Substitutions in a nanobody designed against a PqqD family protein

Target, a PqqD family protein from Bacillaceae: MTKFVKTKEYEASQFDDEWVILNTDQFTATKVNEVGGFCWGLLDNEHTVDSIAEEVKQHFEIVEDTESFKHDIDQFLKELHRYGLVTNVS

Starting nanobody (VHH), numbered sequentially along the chain: QVQLVETGGGLVQPGGSLRLSCTASGFTIGDSDMYWVRQAPGKGLEWLSGIESRGGDISYARSVKGRFTISRDNAKNTLYLQMNSLQPDDTAVYFCVKAKRPSRWAIIFDYWGQGTQVTVSS

In silico complex, binder last:
């Protein structure tokens, strides 16, 4: 089961509960909203799509379909991975 | 090749107004999500305003809502930021950005202009 964790090469600024995250190695900039920022913050530690989805649904009291929500989390993490903000752990 | 060129920055007194322009080439501005982003000296990047390609939905950061107005002129392939009631805290380099939204919670700032300096000084 794939685990994700935040990379170390970034600078982040928070405005209005949203973040702009600069990857300092690739020099790409990503804006994440409040939910996205919470997800990214969880990744100080290793997580799976399932564990992030559970944490996010609980924290924000989200009642969406679980499998659909996990798909959205997976897509979000894949994009963060593509832009060098998270990495896969074995 | 995508290019974005900002103009219209300069020195203005507190309470003053400026209109920034961003001329795009290599793509049709109306087909893209477009943003204004600024960076004040010694600070991180601050998202200000965006206009979406489809539906034309417009958003503003709380710091500029009511003072700044984003607009575009598709015939001129140009994005605008009208800035009113400028204060010293608005001093920054202002960037025009072509963006994309690949997922529900993230926006990628894909292509950037060189930026234009706005200085608000009393």
């Amino acid at each position: 089961m794939t685990k994700f964790v935040k990379t170390k090469e970034y600078e982040a600024s928070q405005f209005d509960d949203e973040w702009v995250i600069l990857n300092t190695d690739q020099f790409t900039a990503t804006k994440v909203n409040e939910v996205g920022g919470f997800c990214w913050g969880l990744l100080d530690n290793e997580h799976t799509v399932d564990s992030i989805a559970e944490e996010v649904k609980q924290h924000f009291e989200i009642v969406e379909d679980t499998e659909s929500f996990k798909h959205d989390i997976d897509q979000f993490l894949k994009e963060l991975h593509r832009y060098g903000l998270v990495t896969n752990v074995s | 090749q995508v290019q974005l060129v900002e103009t219209g920055g300069g020195l203005v007194q507190p309470g003053g107004s400026l209109r920034l322009s961003c001329t795009a080439s290599g793509f049709t501005i109306g087909d893209s999500d477009m943003y204004w982003v600024r960076q004040a000296p010694g600070k991180g990047l601050e998202w200000l305003s965006g206009i979406e390609s489809r539906g034309g939905d417009i958003s503003y950061a709380r710091s500029v809502k009511g003072r700044f107005t984003i607009s575009r002129d598709n015939a001129k392939n140009t994005l605008y930021l009208q800035m009113n009631s400028l204060q010293p805290d608005d001093t920054a380099v202002y960037f025009c950005v072509k963006a994309k939204r690949p997922s529900r919670w993230a926006i990628i700032f894909d292509y950037w202009g060189q930026g234009t300096q706005v200085t608000v000084s009393s």

All structures and binding effects described here were predicted by a model, and experiments might give different results.

1. The CDR3 substitutions W105F and D110P together greatly reduced predicted binding relative to the starting design. Binder Trp105 had nestled among target residues Asn33, Val35, Gly36, Phe69, Asp72, Ile73 and Phe76. The smaller phenylalanine kept the backbone hydrogen bond to Asn33 but no longer fitted closely against Asn33 or Gly36. Binder Pro110 reached target Tyr83, whereas aspartate had no stable partner. Poorer pocket filling or a proline-constrained loop could have been responsible, and the starting design remained the parent sequence.

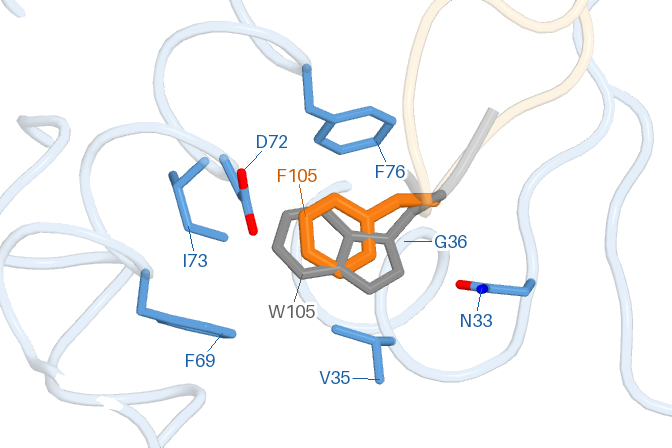
W105F near target Asn33, Gly36, Phe69 and Phe76, with the old side chain in gray, the new one in orange and target residues in blue. Dashes in these pictures mark polar contacts in a single prediction; a bond that most other predictions lack is treated as absent in the text.

2. With S103L and R104H in CDR3, the nanobody was predicted to bind far more weakly, and neither substitution was kept. Binder Arg104 had formed salt bridges with target Glu64 and Asp72; histidine, shorter and mostly uncharged, only rested against Asp72. Binder residue 103 exchanged target Phe76 for Glu79. The lost charge pairing was a plausible cause, although the two changes were not separated.

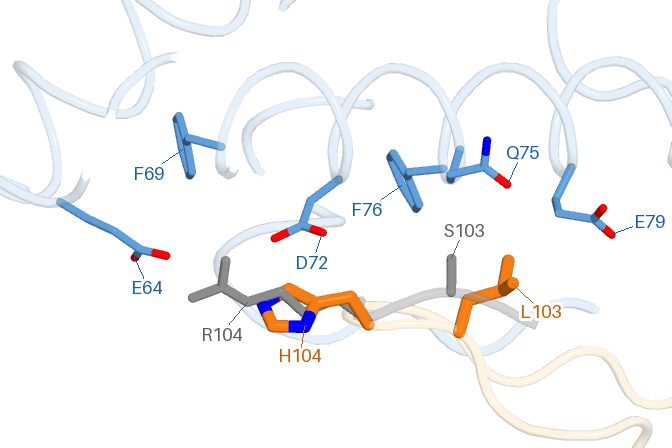
S103L and R104H with target Glu64, Asp72, Phe76 and Glu79.

3. P102I and I107T, also in CDR3, improved predicted binding and entered the parent sequence. Binder Ile102 retained proline's contact with target Glu79 and added Tyr83, which lost its hydrogen bond to binder Lys100. Thr107 preserved the backbone pairing with target Lys31 but gave up isoleucine's packing there, while binder Tyr35 came against that lysine. Added nonpolar contact with Tyr83 may have helped, but neither substitution could be credited alone.

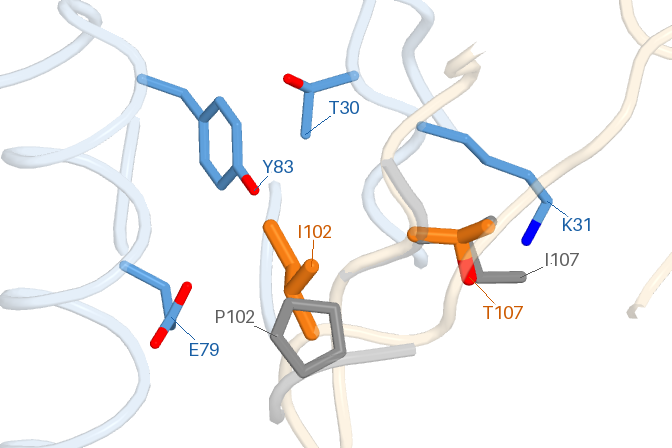
P102I and I107T with target Thr30, Lys31, Glu79 and Tyr83.

4. Combining G30R in CDR1 with I108Y in CDR3 was expected to enhance affinity, and both were carried forward. Binder residue 30 had no lasting target contact as either glycine or arginine. At position 108, isoleucine had touched target Thr30 and Tyr83, whereas tyrosine lay against Thr28 and Tyr83. A broad aromatic ring may have suited this space between strand and helix, though an indirect contribution from Arg30 remained possible.

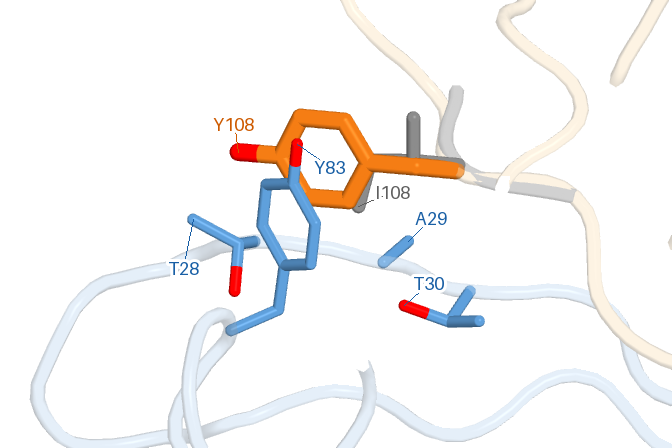
I108Y with target Thr28, Ala29, Thr30 and Tyr83.

5. D57T in CDR2 left predicted binding essentially unchanged and was not adopted. Neither aspartate nor threonine engaged the target consistently, so removing this negative charge probably mattered little to the interface.

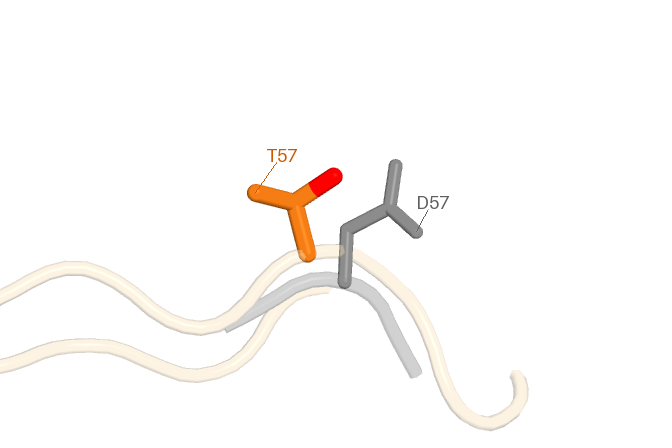
D57T, with no target residue close enough to be drawn.

6. The CDR3 pair A106F and F109Q was expected to hurt binding severely and was discarded. In the parent sequence, Ala106 touched target Phe76, while Phe109 lay against target Val20, Ala29 and Lys31 and paired with the Ala29 backbone. The variant could not be placed reliably on the target, leaving its contacts uncertain. Crowding at 106 and loss of a hydrophobic ring at 109 were both possible explanations.

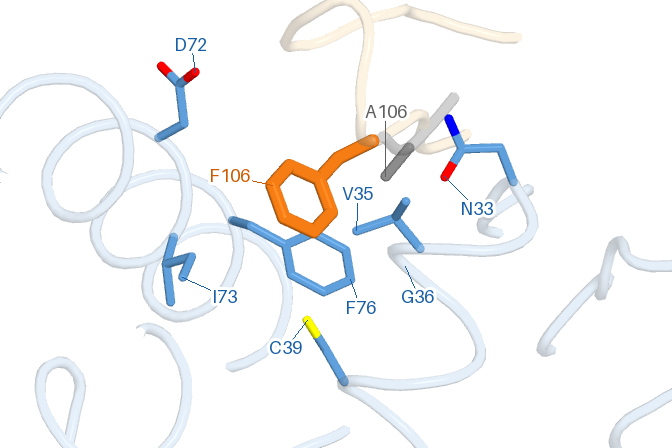
A106F with target Val35, Cys39, Ile73 and Phe76.

7. Predicted binding was sharply reduced by W105K with Y108N, so the parent sequence stood. Binder Lys105 kept the backbone bond to target Asn33 and still touched Val35, Ile73 and Phe76, but lost tryptophan's packing against Asn33, Phe69 and Asp72. Binder Asn108 stayed beside target Tyr83 and traded the Thr28 contact for hydrogen bonds to Thr30 and the Ala29 backbone. These bonds apparently could not offset removing two aromatic side chains and placing a charge in a largely nonpolar pocket.

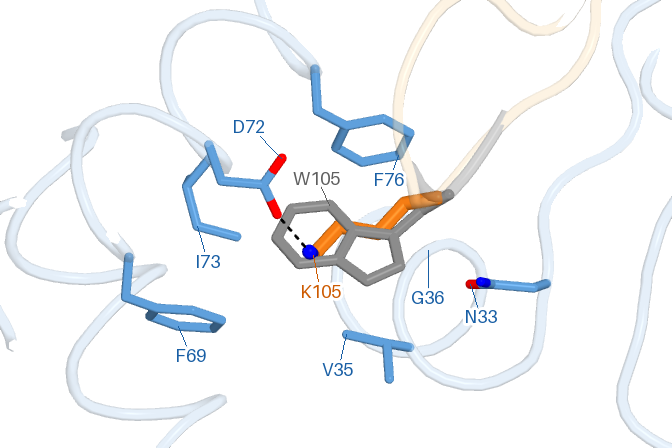
W105K with target Val35, Phe69, Asp72, Ile73 and Phe76.

8. When D110P was introduced alone, the design was predicted to bind much more weakly and was set aside. Binder residue 110 had no persistent target contact before or after. Elsewhere some contacts formed, but framework Leu45 lost target Val20, and framework Arg62 lost its hydrogen bond and packing with target Asp16. Proline restricts the backbone and lacks an amide hydrogen, so it may have altered how CDR3 seated the nanobody. The loss in trial 1 therefore could not be assigned to W105F alone.

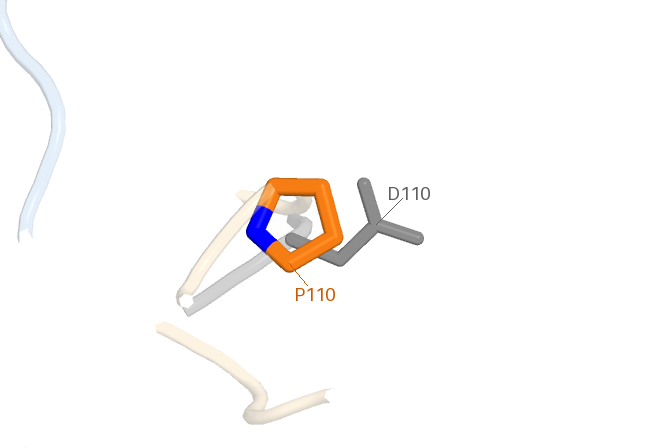
D110P, with no target residue near enough to be shown.

9. Y35M in CDR1 was predicted to make the nanobody bind more tightly, and this variant became the parent sequence. Tyrosine had contacted target Lys31, whereas methionine met Val20 as the binder shifted position. Framework Val37 and Leu45 gained contact with target Leu22, and Leu45 formed a backbone hydrogen bond to target Thr24. In exchange, binder Leu45, Glu46 and Trp47 left target Val20, Phe15 and Lys31, respectively. The slimmer, flexible methionine may have let the framework settle better against the target's strands.

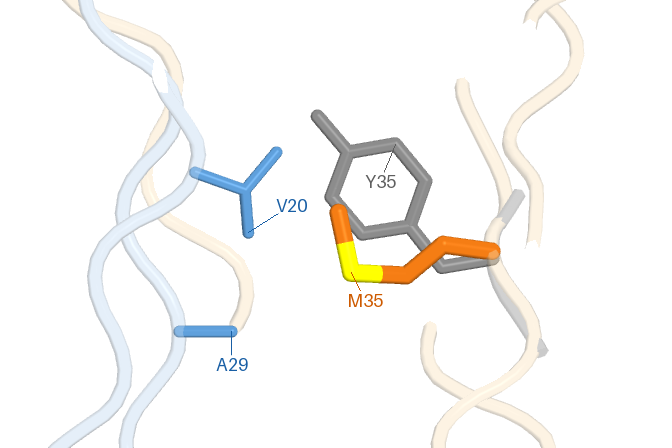
Y35M with target Val20 and Ala29, the old binder superimposed on the new pose.

10. D33G in CDR1 and R104Y in CDR3 were together expected to reduce affinity and were not retained. Binder residue 33 had no regular partner on the target in either form. Binder Tyr104 kept the backbone hydrogen bond to target Asn33 but lost arginine's salt bridges to Glu64 and Asp72 and its contact with Phe69. As in trial 2, the result suggested that this acidic patch favored a long, positive side chain, though again a second substitution was present.

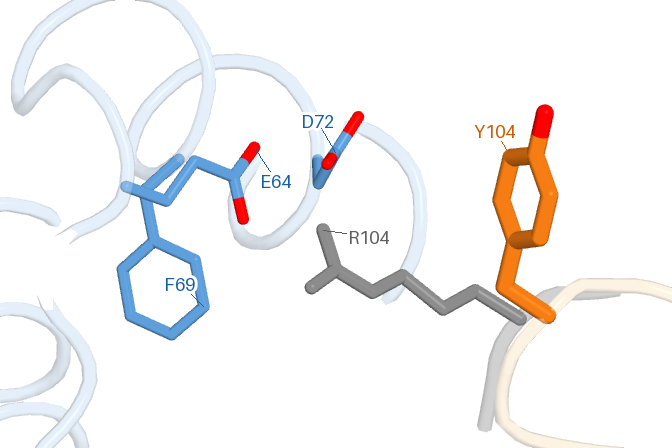
R104Y with target Glu64, Phe69 and Asp72.

11. After Y108F and D110T in CDR3, predicted binding was about the same, and the parent sequence was kept. In the shifted pose, binder Tyr108 contacted target Thr30, Glu79 and Tyr83, and binder Asp110 also touched Tyr83. Phenylalanine and threonine preserved these contacts. An added contact between binder Ala106 and target Phe76 brought no evident benefit.

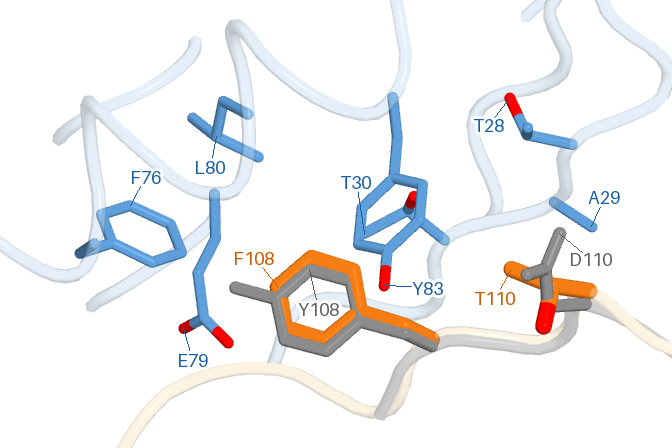
Y108F and D110T with target Thr30, Phe76, Glu79 and Tyr83.

12. Pairing Y108F with D110L was expected neither to help nor to hurt, and the pair was not carried forward. Binder Phe108 again matched tyrosine's contacts, while Leu110 reached target Thr28 as well as Tyr83. The extra nonpolar surface at 110 seemed to offer little.

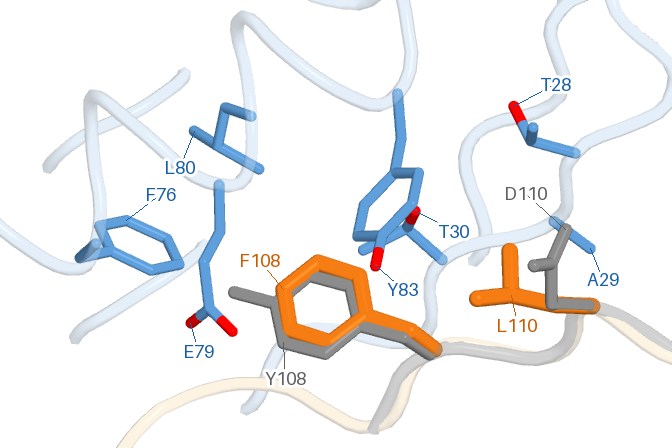
Y108F and D110L with target Thr28, Thr30, Glu79 and Tyr83.

13. Y108F by itself left predicted binding effectively unchanged, so tyrosine stayed. Both rings lay against target Thr30, Glu79 and Tyr83, suggesting that the hydroxyl was dispensable. Comparison with trials 11 and 12 implied that threonine and leucine at binder position 110 were also roughly neutral.

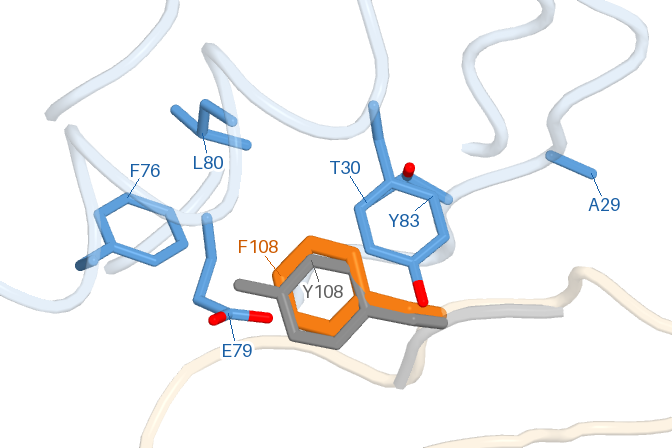
Y108F with target Thr30, Glu79, Leu80 and Tyr83.

14. D33S in CDR1 with K100R in CDR3 made no appreciable difference to predicted affinity, and neither was adopted. Binder Ser33, like aspartate, made no sustained target contact. Binder Lys100 had been close to the similarly charged target Arg82, while its replacement only grazed Tyr83, and binder Arg101 lost its packing against target Glu79. Because arginine preserved the positive charge, this trial did not test the value of removing it.

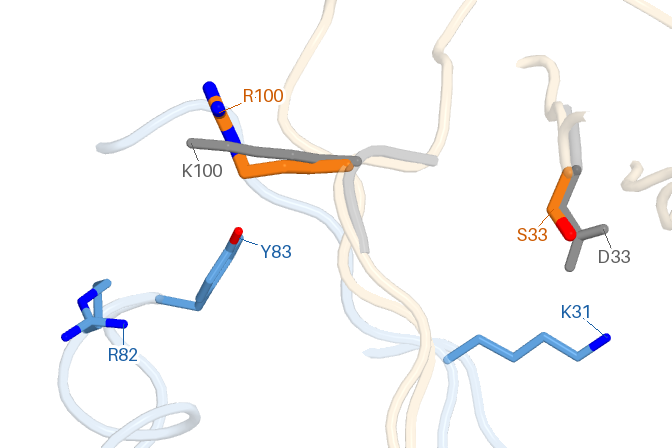
K100R and D33S with target Lys31, Arg82 and Tyr83.

15. The variant carrying W105Y and Y108K was predicted to bind more weakly and was dropped. Binder Tyr105 kept the backbone bond to target Asn33 and gained a hydrogen bond to Asp72, but no longer fitted against Asn33, Gly36 or Phe69. Binder Lys108 retained target Tyr83 while losing Thr30 and Glu79. Reduced surface coverage at either site, or both, probably outweighed the new bond.

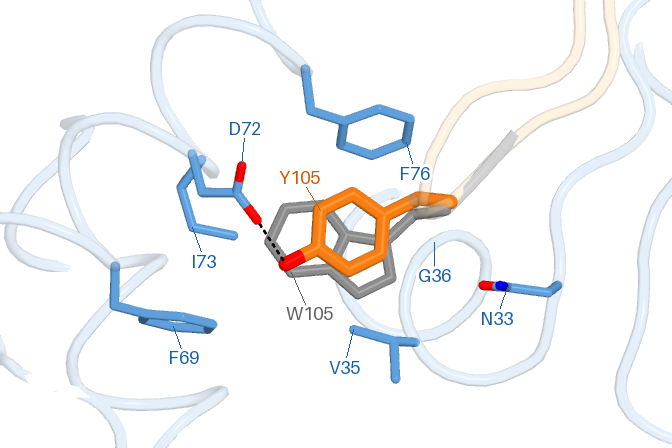
W105Y with target Asn33, Gly36, Phe69 and Asp72.

16. Y108L together with D110Q reduced predicted binding, leaving the parent sequence in place. Binder Leu108 touched the same target residues as tyrosine, and Gln110 added a hydrogen bond to target Tyr83, so these contacts did not explain the decline. Elsewhere, binder Arg101 and Ala106 lost packing against target Glu79 and Val32, respectively. A flat ring at 108 may have supported the loop better, but an effect of Gln110 could not be excluded.

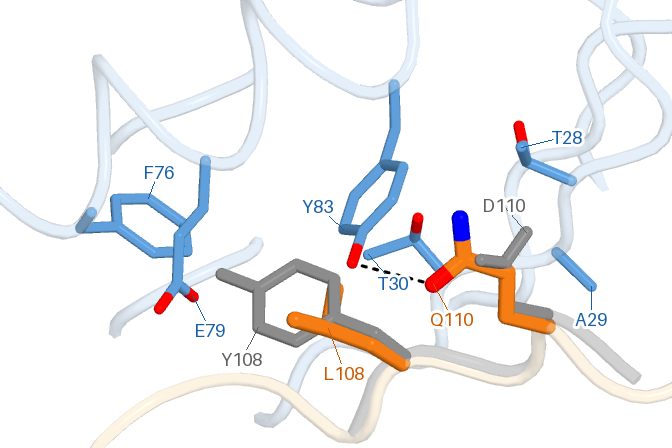
Y108L and D110Q with target Thr30, Glu79 and Tyr83.

17. For F109Y in CDR3, predicted binding was largely unchanged, and phenylalanine was retained. Both residues rested against target Ala29 and made a backbone-to-backbone hydrogen bond with it. The added hydroxyl appeared to be tolerated without finding a partner.

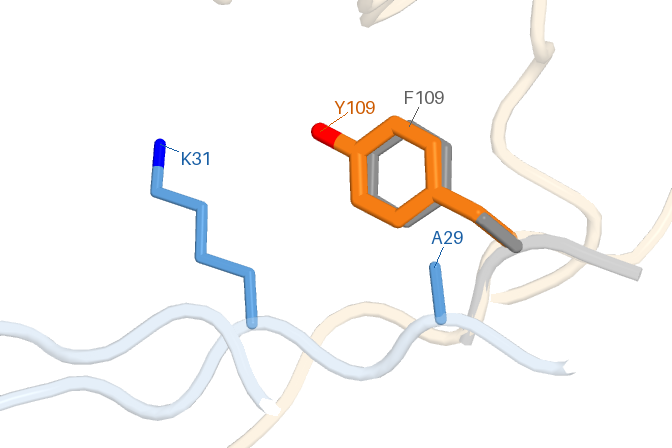
F109Y with target Ala29 and Lys31.

The best design overall came from trial 9. It carried G30R, Y35M, P102I, I107T and I108Y and was predicted to bind far more tightly than the starting nanobody.

Final sequence: QVQLVETGGGLVQPGGSLRLSCTASGFTIRDSDMMWVRQAPGKGLEWLSGIESRGGDISYARSVKGRFTISRDNAKNTLYLQMNSLQPDDTAVYFCVKAKRISRWATYFDYWGQGTQVTVSS

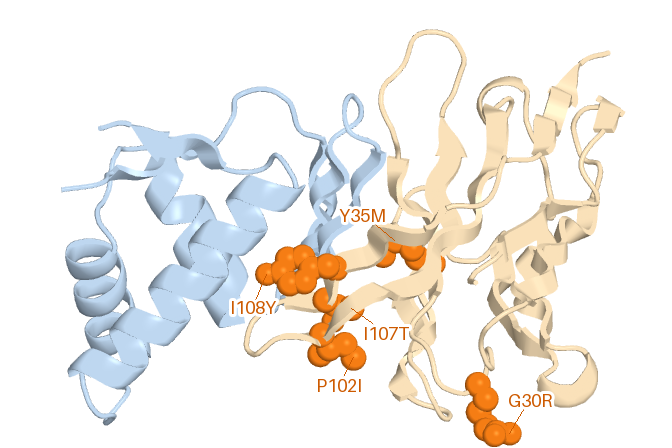
The final complex, with the target in pale blue, the binder in pale orange and side chains that differ from the start as orange spheres.

For this target, the predictions favored a CDR3 whose residues 105, 107 and 109 paired with the backbone of target Asn33, Lys31 and Ala29. The preferred binder side chains were arginine at 104 for target Glu64 and Asp72, tryptophan at 105 for the pocket between helices, a small residue at 106, and tyrosine or phenylalanine at both 108 and 109. Much of this evidence came from paired substitutions, as did the support for binder Ile102 and Thr107. The only gain traced to a single change was methionine at binder position 35, beside target Val20. In that pose, framework Val37, Leu45, Trp47, Phe95 and Trp112 covered a hydrophobic target surface that included Phe15, Val20, Leu22 and Phe27.

The predictions argued against proline at binder position 110, which otherwise tolerated aspartate, threonine or leucine. They also disfavored designs that removed the charge at 104, replaced Trp105, gave up the ring at 108, or combined bulk at 106 with glutamine at 109. Where aromatic side chains were shrunk or removed, new hydrogen bonds did not restore predicted binding.